Side-chain choices in an antibody against Arabidopsis DJ1C

The target is protein DJ-1 homolog C (DJ1C) from Arabidopsis thaliana, and the sequence used here may represent a single domain. The site combines helices, loops and a little strand, mixing charged side chains with hydrophobic patches and exposed backbone.

Target sequence: KKVLVPIGYGTEEIEAVVLVDVLRRAGADVTVASVEQKLEVEGSSGTRLLADVLISKCADQVYDLVALPGGMPGAVRLRDCEILEKIMKRQAEDKRLYGAISMAPAITLLPWGLLTRKRTTGHPAFFGKLPTFWAVKTNIQISGELTTSRGPGTSFQFALSLAEQLF

Starting antibody Fv: VH: EVQLVQSGAEVKKPGASVKVSCKASGYTFTSYYIHWVRQAPGQGLEWIGGINPSTGLTFYRRKFQGRVTMTADTSTSTVYMELSSLRSEDTAVYYCAREPVYDSGWDYWGQGTLVTVSS VL: DVQVTQSPSSLSASVGDRVTITCRSSWSLLRKSGMTYLSWYLHKPGKAPQLLIYEVSNRFSGVPDRFSGSGSGTDFTLTISSLQPEDFATYYCQQYYYSPWTFGQGTKVEIK

Structure prediction before any mutation:
């Protein structure tokens, strides 16, 4: 099972590292891709993370799961990456799994139109930006191929839910 | 002085495998991706795939997925490309080329390795 | 996949001529960063390809200033202002916006 975890400047380290660690321990082939111009990125709390490749190398690959960490400005950096947007739209169109935690549902997925008619949750501070009828306040929300979660405190639950869905 | 020195020409029969090496010198090996490109007789350049030598992560063109394997040995600064289940249309000159780990032009290329597949 | 198409496929020219080769991409190669991901290579039979131009217009180290690149978004041009004997070769444009990386079909520049 192939998994993509994109990261950028200001990515929330807990959310990113928990995703990668849990999914790798579950047996997934996880690629960490930087959306920046270099492999080393500084997370939202100053931790330096080293990606495996730049996102440009991932464009023609097929992933069983693409999982987006949050963080500020991390979620904005992901939103503004045209290549990641293309990957995610293809993921959703092909009905393959994708996930977003914390700020990523509202900041990253919503502008891409990937929350249309999907029950979603997200970071409490950004919950009001989610589509009113579809927003829910659960720790984990699964809506078809989309899984969403709330923040660093739900990172393990999020990663374990995704692992269960992959295997 | 940056150099990429490839192994010598190979002649193979259909169905066999070939392994081409690309030895790097004159730069920090782990700061560059290594790409493989081939040129069949009378044809243009075709990208096959690449590897990040620092992490071992490979990214293959879909057409070659399942037939190509790329590895890196950081102790010898050498990348290998193995192509299996060879066919006559795999006859080509195979090049390695480096790219900075940021997206950029591929500034230095190996001298090329002719692989001939014939019965 | 991003397709890049060169024109012409071949041309005949004399030393001293101005040569223009075009490259058209099926997808804009401009990212929001403002950078555009197109390069040009020179290739002679029996030799490795040589990088000439990266990021549309930047000459690689050691490349003579008779080579220049221009263009925007999807349309790009390589110009050789005064063709020299060592410039008879095949020229390729390449997009490096995202994988798979693709090259143009090549433009063979031959002596007239």
């Amino acid at each position: 099972k192939k998994v993509l975890v994109p990261i950028g400047y200001g990515t929330e380290e807990i959310e990113a590292v928990v995703l990668v660690d849990v999914l790798r321990r579950a047996g997934a082939d996880v690629t960490v891709a930087s959306v920046e111009q270099k492999l080393e990125v500084e997370g939202s709390s100053g931790t330096r993370l080293l990606a495996d490749v730049l996102i440009s190398k991932c464009a023609d690959q097929v992933y069983d799961l693409v999982a987006l960490p949050g963080g500020m400005p991390g979620a904005v950096r992901l939103r503004d990456c045209e290549i990641l947007e293309k990957i995610m739209k293809r993921q959703a169109e092909d009905k393959r799994l994708y996930g977003a935690i914390s700020m990523a549902p509202a900041i990253t997925l919503l502008p891409w139109g990937l929350l249309t008619r999907k029950r979603t949750t997200g970071h409490p501070a950004f919950f009001g930006k989610l589509p009113t009828f579809w927003a829910v306040k659960t720790n984990i929300q699964i809506s078809g191929e989309l899984t969403t979660s709330r923040g660093p405190g739900t990172s393990f639950q999020f990663a374990l839910s995704l692992a269960e869905q992959l295997f | 002085e940056v150099q990429l020195v490839q192994s010598g020409a190979e002649v193979k029969k259909p169905g066999a495998s070939v392994k081409v090496s690309c030895k790097a010198s004159g730069y920090t090996f782990t700061s560059y991706y290594i790409h493989w490109v081939r040129q069949a007789p009378g044809q243009g350049l075709e990208w096959i795939g690449g590897i990040n030598p620092s992490t071992g992560l490979t990214f293959y063109r879909r057409k070659f997925q399942g037939r190509v394997t790329m590895t890196a040995d950081t102790s010898t600064s050498t990348v290998y490309m193995e192509l299996s289940s060879l066919r006559s249309e795999d006859t080509a000159v195979y090049y390695c080329a480096r790219e900075p780990v940021y997206d950029s032009g591929w500034d230095y290329w190996g001298q090329g390795t002719l692989v001939t597949v014939s019965s | 996949d991003v397709q890049v198409t060169q024109s012409p496929s071949s041309l005949s020219a004399s030393v001293g001529d101005r040569v223009t080769i075009t490259c058209r991409s099926s997808w804009s190669l401009l990212r929001k960063s403002g950078m555009t991901y197109l390069s040009w290579y020179l290739h002679k039979p029996g030799k490795a390809p040589q990088l000439l131009i990266y990021e549309v217009s930047n000459r690689f180290s050691g490349v003579p200033d008779r080579f220049s690149g221009s263009g925007s978004g999807t349309d790009f041009t390589l110009t050789i202002s005064s063709l020299q004997p060592e410039d008879f070769a095949t020229y390729y444009c390449q997009q490096y916006y995202y994988s798979p990386w693709t090259f143009g079909q090549g433009t063979k520049v031959e002596i007239k």

Numbering is sequential along each chain. All structures and effects on binding are computed estimates, untested by experiment. Each mutant is built on the best design so far, the current lead, and compared with it.

The first mutant swaps heavy-chain Val101 to Trp, and its predicted affinity trails that of the starting lead. In CDR-H3, valine rests against target Leu39. Tryptophan keeps that contact and reaches target Leu50, but light-chain Ser99 loses a hydrogen bond to the backbone of target Asp60. The larger ring may shift the fit elsewhere.

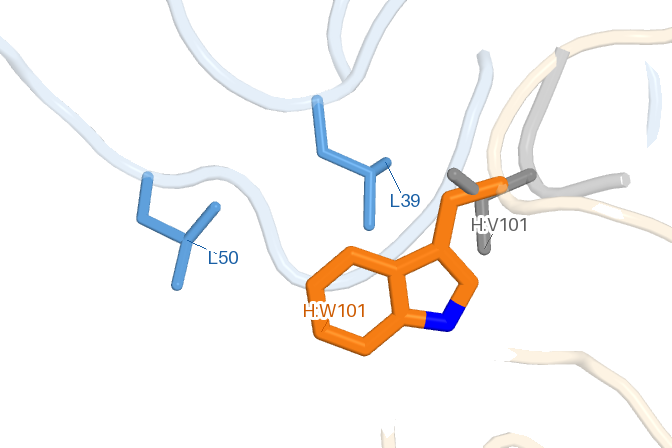
Heavy-chain Val101 to Trp beside target Leu39 and Leu50, with the old side chain gray, the new one orange and target residues blue. The close-ups each come from a single predicted structure, whose polar contacts are dashed; only those that persist from model to model count as bonds in the text.

If heavy-chain Tyr33 to Leu and Phe59 to Glu are introduced, binding is expected to suffer greatly. Tyr33 in CDR-H1 hydrogen-bonds to the backbone of target Leu54, Phe59 in CDR-H2 covers target Val53, and both flank target Lys57. The mutant cannot be placed reliably on the target. Loss of aromatic packing is a plausible cause, though the swaps cannot be judged separately.

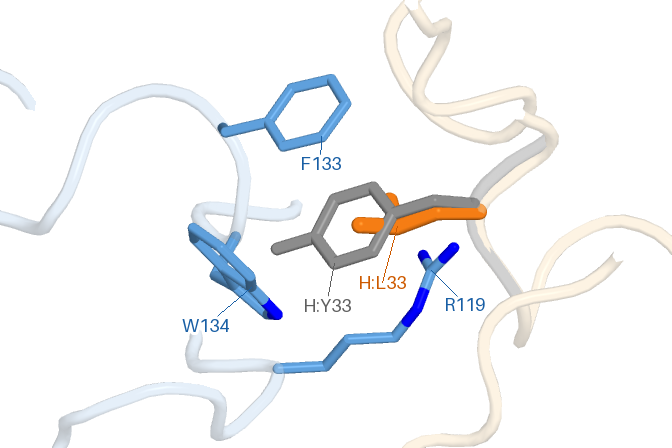
Heavy-chain Tyr33 to Leu, with the old binder overlaid on the new pose and target Arg119, Phe133 and Trp134 drawn.

The pair heavy-chain His35 to Tyr and Asp103 to Glu underperforms the current lead by a wide predicted margin. His35 in CDR-H1 grazes target Lys57, while Asp103 in CDR-H3 forms a salt bridge with that lysine and a hydrogen bond with target Ser56. Both replacements are larger and might crowd this spot, but the mutant's placement is too uncertain to tell.

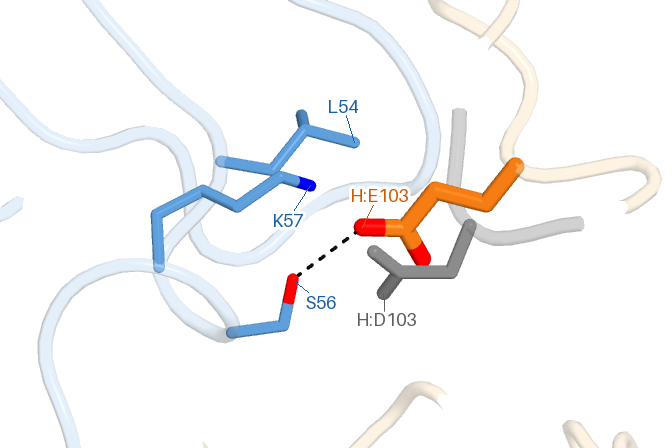
Heavy-chain Asp103 to Glu with target Leu54, Ser56 and Lys57.

Carrying heavy-chain Phe59 to Trp and Asp103 to Glu, the binder forms a far weaker modeled interaction. Both original residues meet target Lys57, and no dependable arrangement emerges for their replacements. Conserving aromatic character and charge is apparently not enough for this pair.

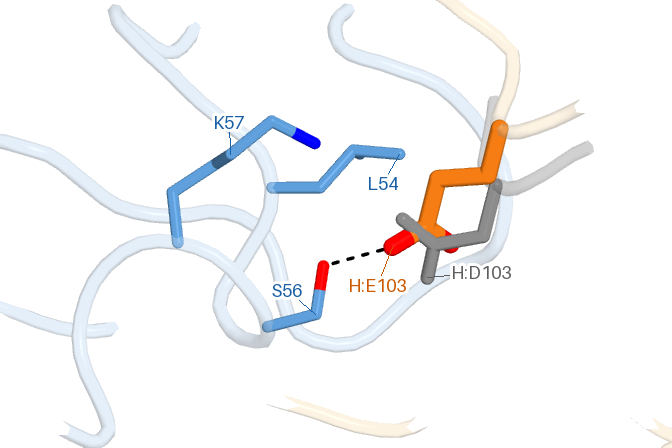
Target Leu54, Ser56 and Lys57 around the swap of heavy-chain Asp103 to Glu.

The affinity predicted for heavy-chain Val101 to Glu with light-chain Ser99 to Phe falls far below the current lead's. Valine contacts target Leu39, and the CDR-L3 serine hydrogen-bonds to the backbone of target Ser56, Lys57 and Asp60. The new geometry is unresolved. Charge beside a leucine, a bulky ring in a polar niche, or both could be responsible.

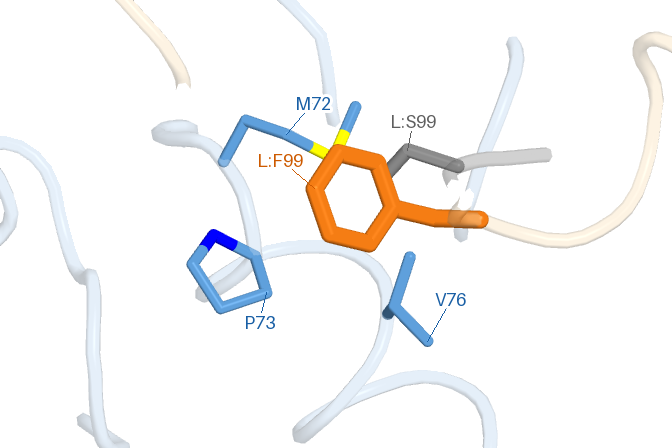
Light-chain Ser99 to Phe, with the old binder overlaid on the new pose and target Met72, Pro73 and Val76 drawn.

If light-chain Trp27 to Glu and Ser99 to Thr are introduced, predicted binding improves slightly. Trp27 in CDR-L1 has no steady partner, whereas glutamate just reaches the oppositely charged target Lys86. Threonine retains serine's bonds to the target backbone and adds one at Ala59, while losing the bond to the target Asp60 side chain. That aspartate gains a salt bridge with heavy-chain Arg62. Either swap may help, and both enter the current lead.

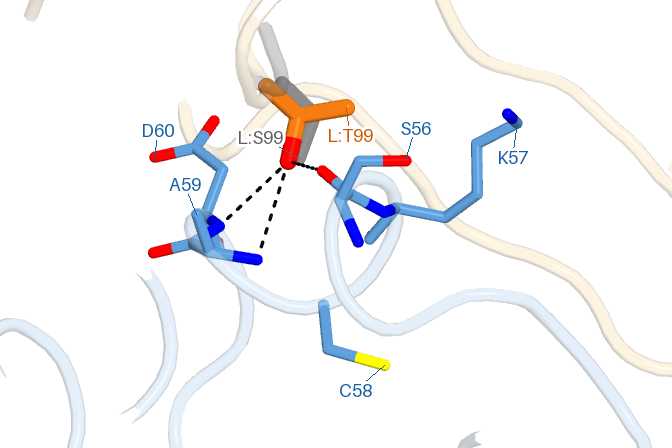
Light-chain Ser99 to Thr with target Ser56 through Asp60.

Light-chain Arg31 to His ranks far below the current lead in the predictions. This CDR-L1 arginine only brushes target Ser56, Glu82 and Ile83, yet with histidine the binder finds no trustworthy position. Such light contacts do not explain so large a loss, although positive charge near target Glu82 may matter.

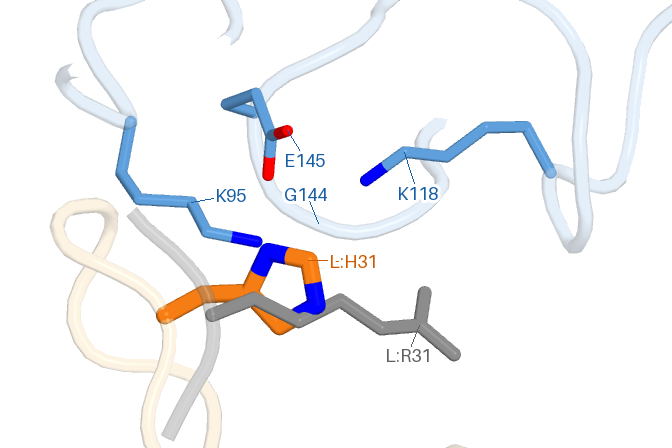
Light-chain Arg31 to His, with the old binder overlaid on the new pose and target Lys95, Lys118, Gly144 and Glu145 drawn.

With light-chain Tyr98 to Met, the modeled interaction is stronger than the current lead's. Both side chains at this CDR-L3 position lie against target Ala59, Ile83 and Lys86, so the contacts alone do not explain the gain. Flexible, nonpolar methionine may follow the surface better than a rigid ring. The swap is carried forward.

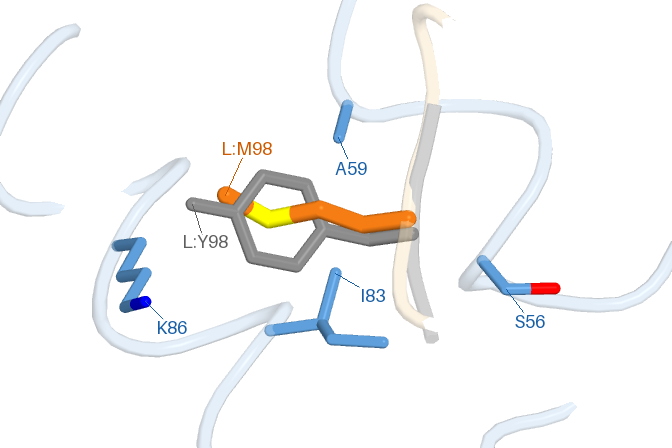
Light-chain Tyr98 to Met with target Ser56, Ala59, Ile83 and Lys86.

The computed affinity for light-chain Arg31 to Phe trails that of the current lead. Arginine's glancing contacts give way to packing against target Gln37, while heavy-chain Tyr33 and Asn52 lose their hydrogen bonds to the target backbone. As with histidine, a ring seems a poor substitute for a long, positive side chain. Arginine stays.

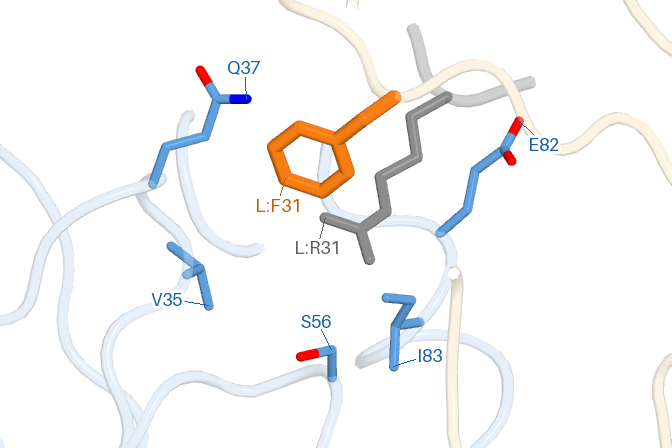
Light-chain Arg31 to Phe with target Val35, Gln37, Ser56, Glu82 and Ile83.

If heavy-chain Thr55 to Ser is introduced, binding is expected to stay about the same. In CDR-H2, threonine skims target Asp52, while serine settles against it and hydrogen-bonds to its backbone. The closer contact brings no clear benefit, and threonine remains.

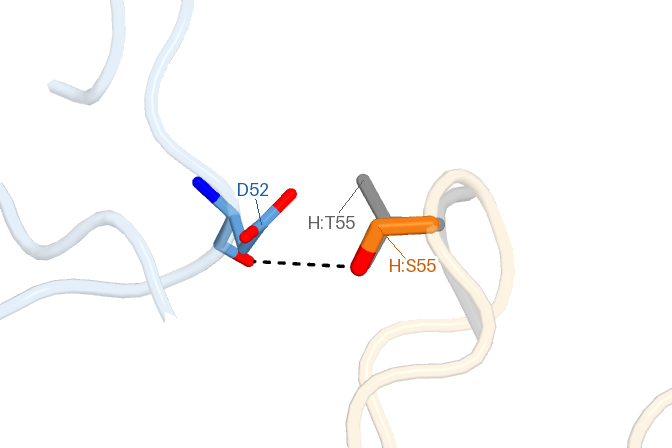
Heavy-chain Thr55 to Ser with target Asp52.

Heavy-chain Thr55 to Lys roughly matches the current lead in predicted binding. Lysine forms a salt bridge with target Asp52 and a hydrogen bond to the backbone of target Leu50. The cost of ordering and desolvating a long, charged side chain may cancel these gains, and the swap is not kept.

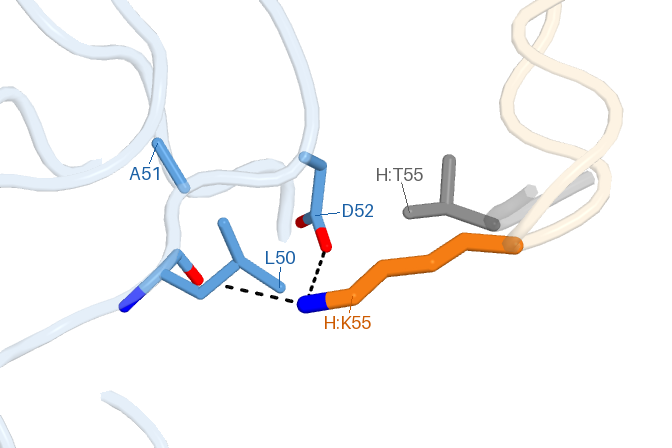
Heavy-chain Thr55 to Lys with target Leu50, Ala51 and Asp52.

Carrying heavy-chain Thr55 to Gly, the binder forms a modeled interaction about equal to that of the current lead, which is retained. Glycine makes no lasting target contact. Taken with serine and lysine, this suggests that the side chain here contributes little.

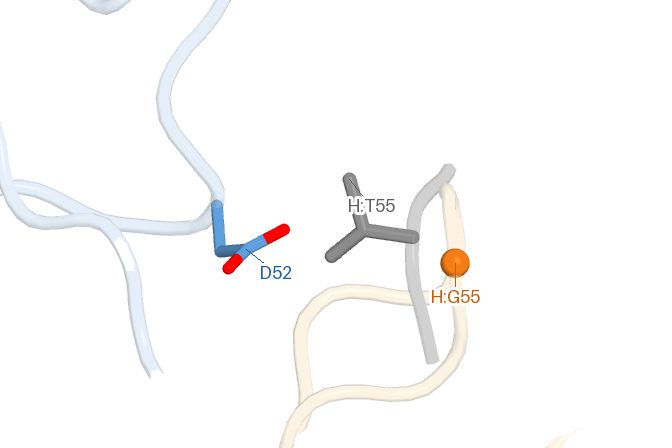
Heavy-chain Thr55 to Gly with target Asp52.

The affinity predicted for heavy-chain Asp103 to Trp with light-chain Trp101 to Ile is slightly below the current lead's. Both original residues, in CDR-H3 and CDR-L3, engage target Ser56 and Lys57, and neither replacement holds a steady contact. New contacts elsewhere, including heavy-chain His35 against target Lys57, may soften the loss. Neither swap is kept, but Asp103 appears not to be indispensable.

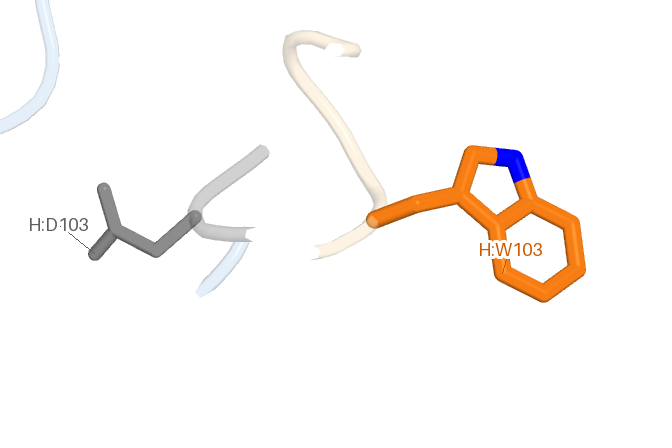
Heavy-chain Asp103 to Trp, with the old binder overlaid on the new pose and no target residue near enough to draw.

If light-chain Met35 to Lys and Trp101 to Tyr are introduced, predicted binding improves. Methionine in CDR-L1 scarcely reaches target Gln37, whereas lysine hydrogen-bonds to it. Tyrosine gives up tryptophan's contact with target Ser56 but stays against target Lys57 and adds a hydrogen bond to it. Each offers a polar partner to a polar target residue, so either could account for the gain. Both are carried forward.

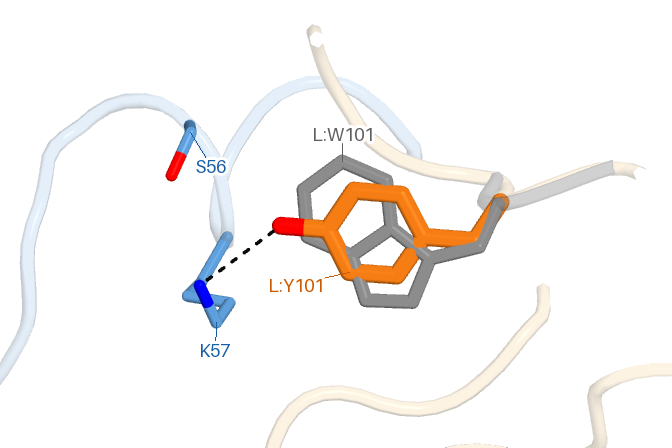
Light-chain Trp101 to Tyr with target Ser56 and Lys57.

This mutant is the best overall, with a confidently modeled interface and predicted binding far better than the start's. It carries light-chain Trp27 to Glu, Met35 to Lys, Tyr98 to Met, Ser99 to Thr and Trp101 to Tyr.

Final sequence: VH: EVQLVQSGAEVKKPGASVKVSCKASGYTFTSYYIHWVRQAPGQGLEWIGGINPSTGLTFYRRKFQGRVTMTADTSTSTVYMELSSLRSEDTAVYYCAREPVYDSGWDYWGQGTLVTVSS VL: DVQVTQSPSSLSASVGDRVTITCRSSESLLRKSGKTYLSWYLHKPGKAPQLLIYEVSNRFSGVPDRFSGSGSGTDFTLTISSLQPEDFATYYCQQYYMTPYTFGQGTKVEIK

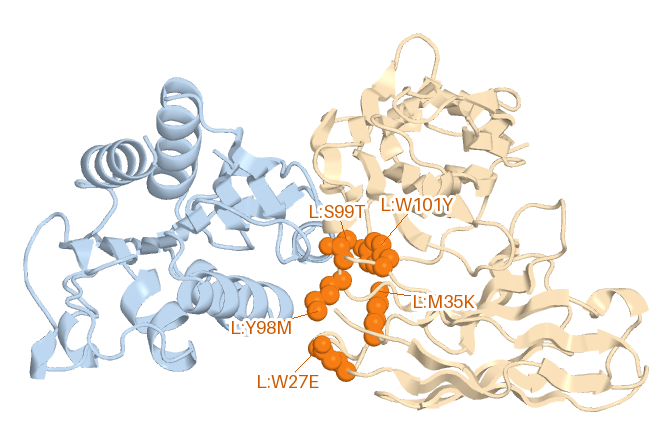
The final complex, with the target pale blue, the binder pale orange and side chains that differ from the start as orange spheres.

The predictions favor a binder that surrounds target Lys57 with aromatic rings, from heavy-chain Tyr33 and Phe59 and light-chain Tyr101, and with acids, from heavy-chain Glu99 and Asp103. They favor a small hydroxyl side chain at light-chain 99 against the target backbone, methionine at light-chain 98 against target Ala59 and Ile83, and compact valine at heavy-chain 101 against target Leu39. In the best model, light-chain Glu27 pairs with target Lys86 and light-chain Lys35 with target Gln37, though neither swap is tested alone.

The predictions disfavor rings in place of light-chain Arg31 and tryptophan at heavy-chain 101. Paired swaps also advise caution about replacing heavy-chain Tyr33, His35, Phe59 or Asp103, putting an acid at heavy-chain 101, or adding a ring at light-chain 99. Heavy-chain 55 tolerates varied side chains, but extra contacts there bring no predicted advantage.